# Recognition of flavodoxin by a helical minibinder

The starting design is a 68-residue minibinder that lays its second and third helices against a site on flavodoxin made mostly of loops.

Target sequence: MSKVAVVFWSASGNTAAMATAIGDAAASNGAEVEYLAPADFSSAKVGDYDAIAFGCPAMGAEVLEEVEFEPMFTEVEGSLKGKKIGLFGSYGWGDGQWMRDWQERAIASGANLVMDGVMANYTPDETALGECASLGAALAQ

Starting binder sequence: SAEELVELLMEEYRKMRDLREMQAMLPYVKYLYDQAEDPEEKETYKAAHREMDTLFQLQGLANRKAAQ

The predicted pose of the binder on its target:
């Protein structure tokens, strides 16, 4: 049984809805799923999971959330070599630049990014939630 | 003017607490930005959207804390 962590930050609930869709799909594909806040995840925990989904919305300057999420990701990214991961989040104004930059970081860390980061513009619609389910299924493999 | 419209929208937005109402305003202001041809008007709408998004996220955090 694979073990999947869904590590995410959300204020408005958009990214949290994506996290739920990912976790539900991973569980439907036989994974044990744990949801963690950024404060509860660290490089020491990376090896506890077969796959990790990281979720963070685009913040106003096309960056990851700076108080909780960015410090966590900076600390763990040096431990992601070969680790199966996925990225997800919602955005508003932009065109996905935060996700492109984030994917570059993840690839540079040596992580195994299973698919392009899943994005939702404002409230996640059925298409975005379907992509979340695809990500969850991929992470459970 | 774009400045006058934004002032009215921001005055109402700062009073909002319903996340669905607040989120609905964001694509509307993006639409105003997309329709504007004057660079100064476009910047006015862009700045308003950024401030609205900040307020929206802060309201979401407040709701999350209240639900603990």
């Amino acid at each position: 049984m694979s073990k999947v962590a869904v590590v995410f930050w959300s204020a408005s609930g958009n990214t949290a809805a994506m996290a739920t869709a990912i976790g539900d799909a991973a569980a439907s594909n036989g994974a044990e799923v744990e949801y963690l806040a950024p404060a509860d995840f660290s490089s020491a925990k990376v090896g506890d999971y077969d796959a990790i989904a990281f979720g963070c919305p685009a913040m106003g300057a096309e960056v990851l959330e700076e108080v909780e999420f960015e410090p966590m990701f900076t600390e763990v990214e040096g431990s992601l070599k070969g680790k199966k991961i996925g990225l997800f989040g919602s955005y508003g104004w932009g065109d996905g630049q935060w996700m492109r930059d984030w994917q570059e970081r993840a690839i540079a860390s040596g992580a195994n990014l299973v698919m392009d980061g899943v994005m939702a513009n404002y409230t996640p619609d059925e298409t975005a939630l379907g992509e979340c389910a695809s990500l969850g299924a991929a992470l459970a493999q | 003017s774009a400045e006058e419209l934004v002032e009215l929208l921001m005055e109402e937005y700062r009073k909002m607490r319903d996340l669905r109402e607040m989120q609905a305003m964001l694509p509307y202001v993006k639409y105003l930005y997309d329709q504007a041809e004057d660079p100064e008007e476009k910047e006015t709408y862009k700045a308003a959207h950024r401030e609205m998004d900040t307020l929206f996220q802060l309201q979401g955090l407040a709701n999350r804390k209240a639900a603990q």

The binder's K30, Y33, K46 and H49 gather around the target's W93. Binder L26 and P27 rest against target Y122, to which H49 makes a hydrogen bond, while binder Q23 hydrogen-bonds to target N14 and T123. Farther along helix 3, F56 meets target S12, L61 lies against target W9 and A11, and R64 hydrogen-bonds to the backbone of target S10.

All structures and binding effects described here are computed, not measured. Each trial edits the best binder so far, called the working design, and is compared with it.

## Trial 1: L26F

L26F in the binder is expected to lower affinity for the target. The leucine, on helix 2, rests against target Y122, and with phenylalanine the binder cannot be placed reliably. Aromatic rings can pair well, but this one may be too large or rigid for the space. L26 stays.

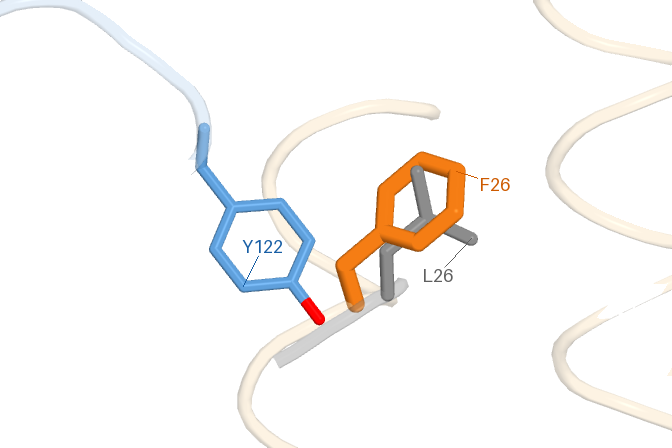
L26F beside target Y122, with the old side chain in gray, the new one in orange and the target in blue. Each close-up shows one of several predicted models, with close polar atoms joined by dashes; the description keeps to bonds found in a majority of the models.

## Trial 2: P27I

If the binder is given P27I, it is predicted to bind the target better. Isoleucine takes over the proline's contact with target Y122, although binder L26 loses its steady contact with that ring. The branched side chain may cover the tyrosine better, and removing proline may steady helix 2. P27I enters the working design.

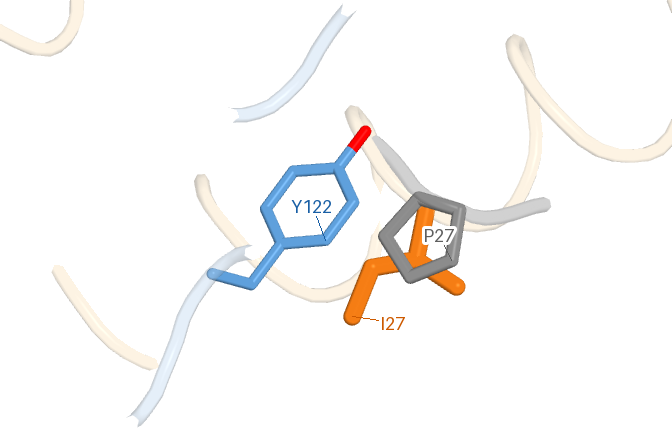
P27I with the target's Y122.

## Trial 3: L19N+K46Y

Following L19N+K46Y, the target is predicted to be bound less well than by the working design. On helix 2, L19 touches target S12, whereas asparagine finds no lasting partner. On helix 3, tyrosine meets target W93 as the lysine does, and binder L26 regains target Y122. The lost leucine contact is a plausible cost, but the edits are not separated. Neither is kept.

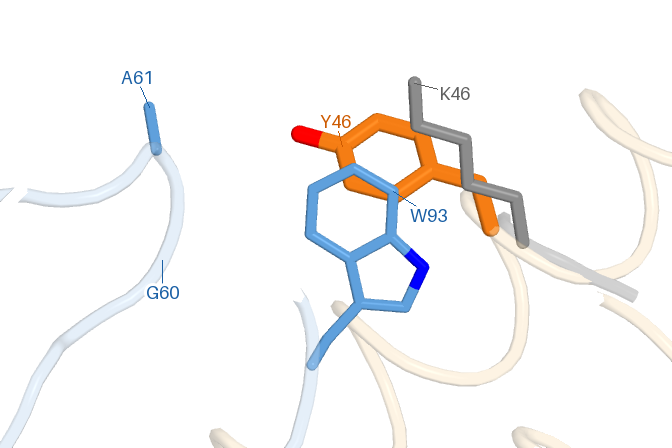
K46Y with target G60, A61 and W93.

## Trial 4: Q57F+R64L

Q57F+R64L is expected to lower affinity sharply. Both positions lie on helix 3, where Q57 grazes target W9, A11, S12 and M59, and R64 bonds to the backbone of target S10. A leucine side chain cannot make that hydrogen bond, and phenylalanine may crowd its surroundings. No dependable model of the complex emerges, and the pair is dropped.

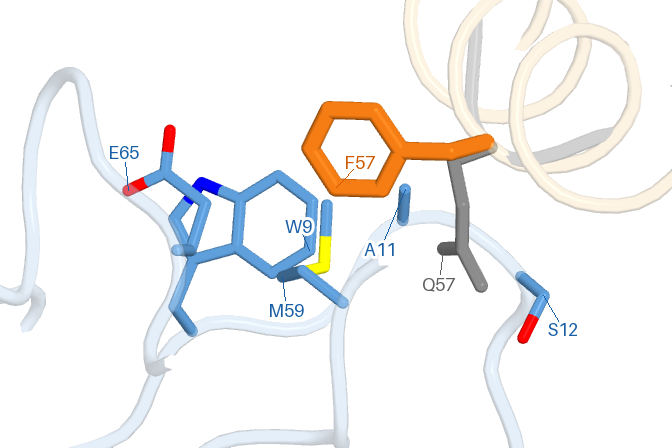
Q57F with target W9, A11, S12, M59 and E65.

## Trial 5: K30M+H49V

Given K30M+H49V, the binder is predicted to bind far worse. K30 and H49 reach target W93 from helices 2 and 3, and the histidine also hydrogen-bonds to target Y122. The variant's placement is uncertain. Methionine removes a charge that can favor an aromatic face, while valine offers neither a ring nor a polar group, so either edit could be costly. Both are discarded.

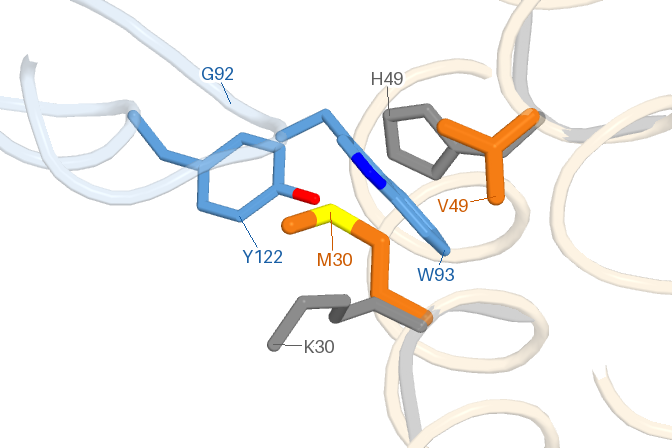
K30M+H49V with target G92, W93 and Y122.

## Trial 6: H49R+R64K

Following H49R+R64K, predicted binding is much weaker than for the working design. Both new side chains can donate hydrogen bonds, yet the binder finds no convincing position. Flexible arginine may be a poor substitute for a compact ring at target W93 and Y122, or lysine may miss the backbone of target S10. The working design is unchanged.

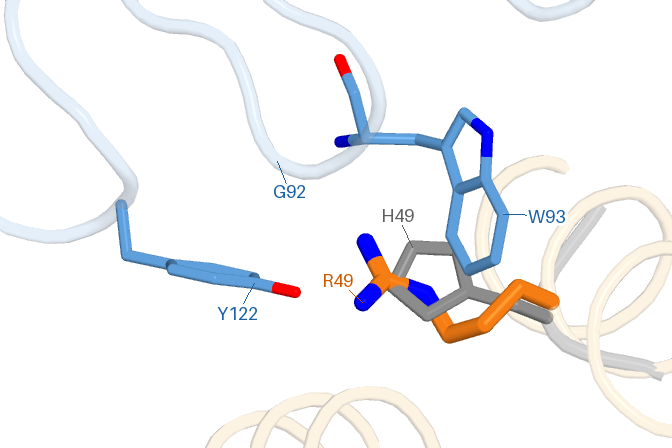
H49R with target G92, W93 and Y122.

## Trial 7: Q23Y+Y33V

Q23Y+Y33V, both on helix 2, is expected to reduce affinity greatly. Q23 hydrogen-bonds to target N14 and T123 and touches Y122, while Y33 leans on target W93. The new contacts cannot be read with confidence, but tyrosine may not reproduce the amide's bonding geometry, and valine may fall short of the tryptophan. Neither edit is retained.

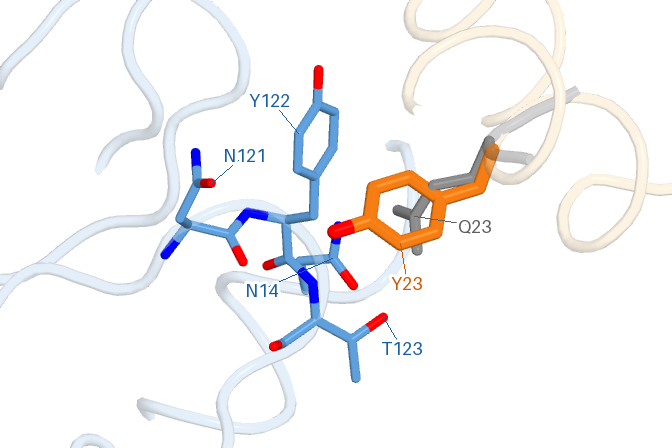
Q23Y with target N14, N121, Y122 and T123.

## Trial 8: L8E+L26E

If the binder receives L8E+L26E, it is expected to bind much less well. L8, on helix 1, has no regular contact with the target, and L26 only brushes target Y122, so contacts do not explain a loss this large. The variant has no clear binding mode; perhaps charges in place of leucines disturb the binder's own fold. Both leucines remain.

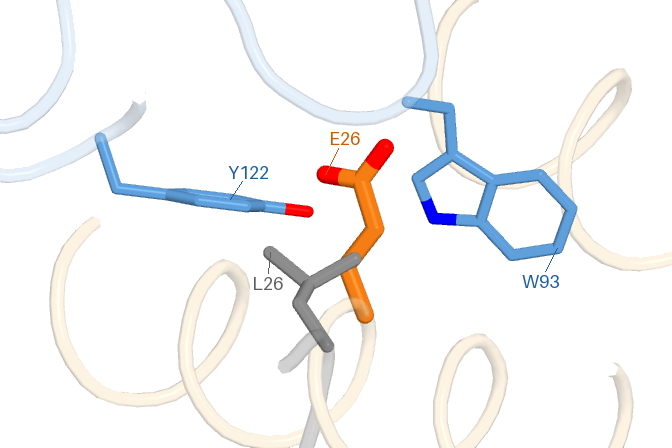
L26E with target W93 and Y122.

## Trial 9: H49Y

Following H49Y, the target is predicted to be bound better than by the working design. Tyrosine preserves both roles of the helix 3 histidine, lying against target W93 and hydrogen-bonding to target Y122. Since the partners are the same, the gain may come from a broader ring or a better-placed polar group. H49Y is carried forward.

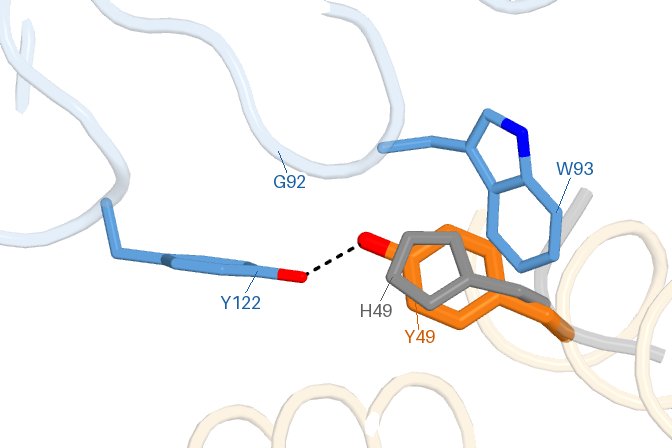
H49Y with target G92, W93 and Y122.

## Trial 10: I27R+D53N

I27R+D53N in the binder is expected to cause a large drop in affinity. I27 supplies a nonpolar contact with target Y122, whereas D53, on helix 3, only skims target G60. The variant cannot be positioned with assurance. Losing the isoleucine's fit may matter, as may the shift toward positive charge that both edits bring. The pair is set aside.

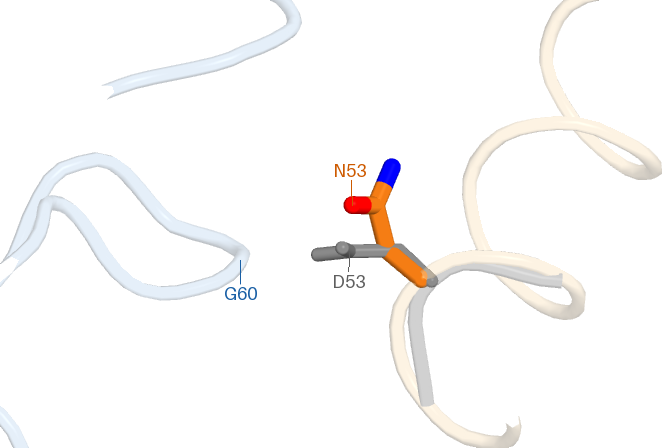
D53N with the target's G60.

## Trial 11: R50H+R64Q

With R50H+R64Q, the binder is predicted to bind more tightly. On helix 3, R50 has no steady partner on the target, but histidine joins the group around target W93. Glutamine at 64 keeps the hydrogen bond to the backbone of target S10, which evidently needs no charge. The added ring contact is an attractive explanation, though neither edit is tested alone. Both are adopted.

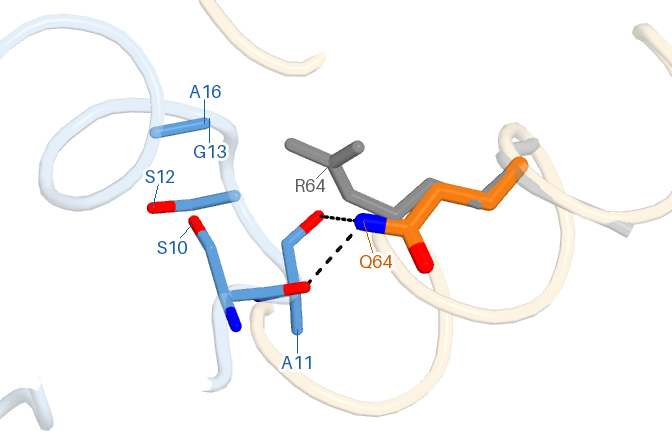
R64Q with target S10, A11, S12, G13 and A16.

## Trial 12: Y33L+Y49N

After Y33L+Y49N, computed binding falls far below that of the working design. Both binder tyrosines lie against target W93, and Y49 now hydrogen-bonds to that residue's backbone as well as to target Y122. The variant yields no trustworthy complex. Removing both rings probably strips away packing, and asparagine may be too short to preserve the bonds. The tyrosines stay.

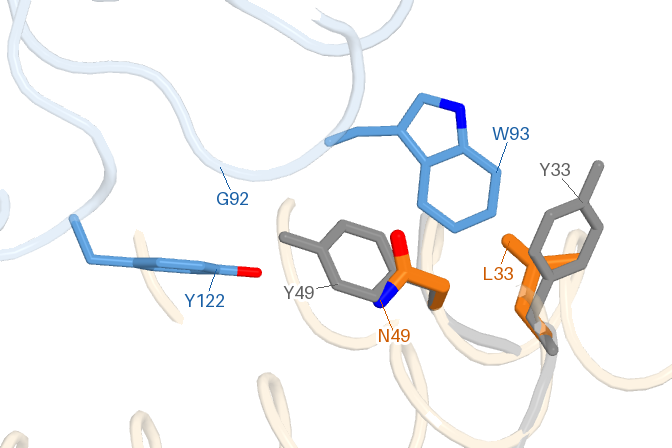
Y33L+Y49N with target G92, W93 and Y122.

## Trial 13: Q57R

Q57R is expected to leave affinity about where it is. In the working design, Q57 touches target M59. The longer arginine keeps that contact, reaches target A11 and hydrogen-bonds to the backbone of target A58. The cost of ordering and partly desolvating a charged side chain may offset these additions. The edit is not taken up.

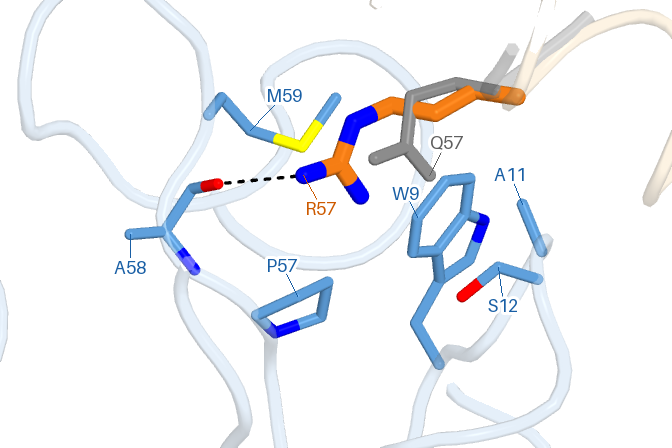
Q57R with target residues including A11, A58 and M59.

## Trial 14: Y33H

If the binder is given Y33H, it is expected to bind much as before. Histidine rests on target W93 just as tyrosine does, suggesting that a smaller aromatic ring suffices here and that the hydroxyl adds little. The working design keeps Y33.

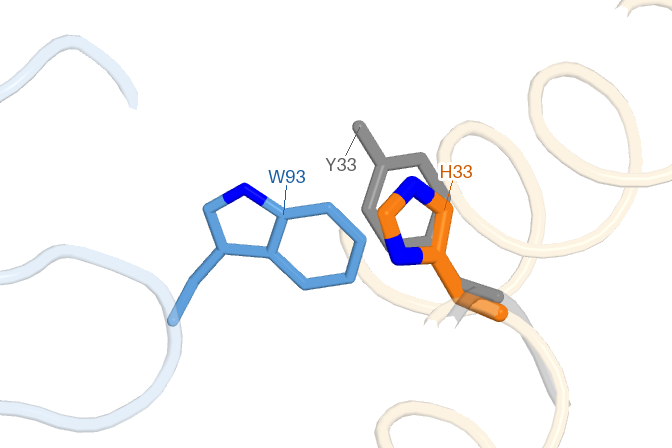
Y33H with the target's W93.

## Trial 15: F56M+Q57R

Following F56M+Q57R, the target is predicted to be bound more strongly than by the working design. Methionine takes over the phenylalanine's contact with target S12, and arginine extends the contact at 57 from target M59 to A11 as well. Because Q57R alone changes little, the gain appears to need F56M, by itself or together with the arginine. A flexible side chain may follow this loop better than a rigid ring. Both edits are kept.

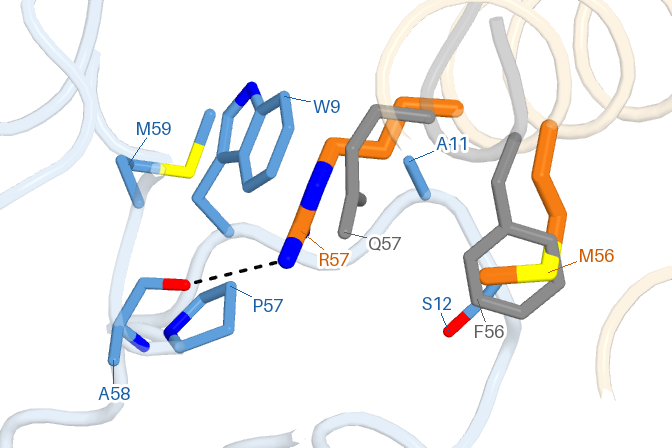
F56M+Q57R with target residues including A11, S12 and M59.

## Trial 16: R57P

R57P is expected to weaken binding severely. Arginine lies along target A11 and M59, while the proline variant has no well-defined place on the target. Proline lacks both arginine's reach and the backbone hydrogen-bond donor that a helix uses, so it may distort helix 3. R57 remains.

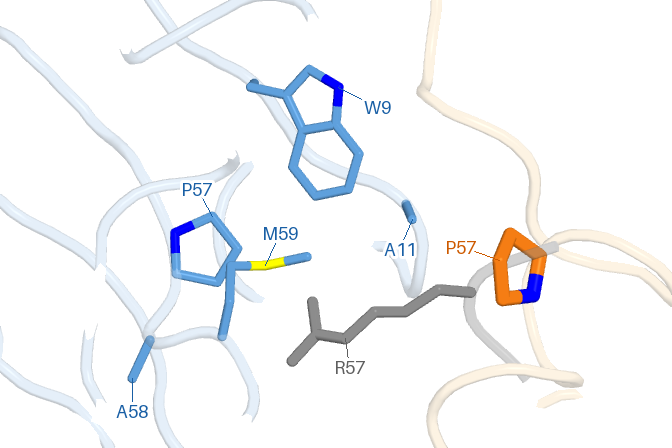
R57P with target W9, A11, P57, A58 and M59.

## Trial 17: Y49N+H50Q

Given Y49N+H50Q, the binder is predicted to bind far more weakly. The edits remove rings that touch target W93, along with the hydroxyl through which Y49 can bond to target Y122 and the W93 backbone. The resulting arrangement is uncertain. Y49N is shared with trial 12, which casts suspicion on it without isolating it. Neither edit goes forward.

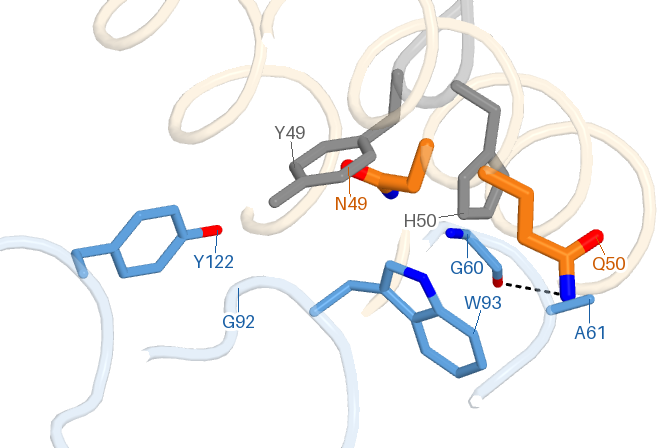
Y49N+H50Q with target G60, A61, G92, W93 and Y122.

## Trial 18: R57K

Following R57K, the target is predicted to be bound about as well as by the working design. Lysine meets target A11 and M59 as arginine does, suggesting that a long, flexible side chain serves here without a guanidinium group. The working design retains R57.

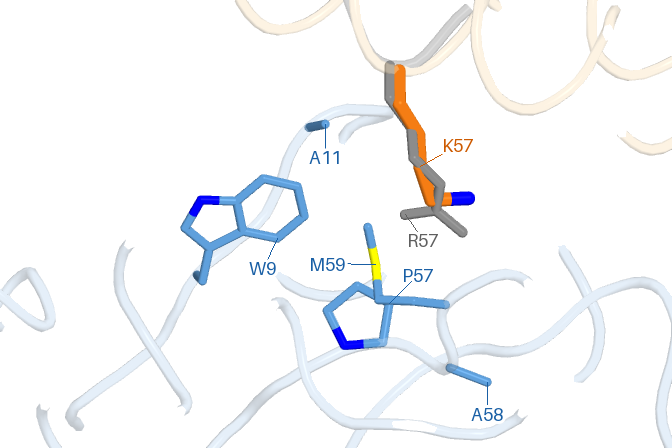
R57K with target W9, A11, P57, A58 and M59.

## The design with P27I+H49Y+R50H+F56M+Q57R+R64Q

The best design overall comes from trial 15. It is predicted to bind far better than the starting design, and its interface is modelled with confidence.

Final binder sequence: SAEELVELLMEEYRKMRDLREMQAMLIYVKYLYDQAEDPEEKETYKAAYHEMDTLMRLQGLANQKAAQ

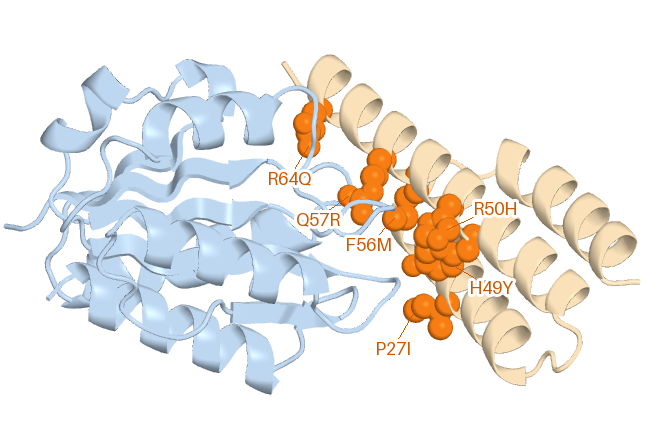
The whole final complex, with the target in pale blue, the binder in pale orange and side chains that differ from the start as orange spheres.

## What flavodoxin wants from a binder

The predictions favor a binder that surrounds the target's W93 and Y122. Binder position 49 serves both, and tyrosine is the best residue tried there, probably because it combines a ring with a hydrogen-bonding tip. Binder K30, Y33, K46 and H50 complete the setting for the tryptophan, with histidine an acceptable ring at 33. Against target Y122, isoleucine is favored over proline at binder position 27. In the final model, binder R20 and Q23 supply hydrogen bonds to target N14 and T123, and R20 also bonds to the backbone of target S12.

Around the target's W9 to S12 and M59, the favored binder offers nonpolar L19, M56 and L61, a long arginine or lysine at 57, and a hydrogen-bond donor such as glutamine at 64.

The predictions disfavor phenylalanine at binder position 26 and proline at 57. With less certainty, since the evidence comes from paired edits, they also argue against nonaromatic residues at 33 or 49, bulky rings at 23 or 57, and charges in place of the nonpolar residues at 8, 26 and 27.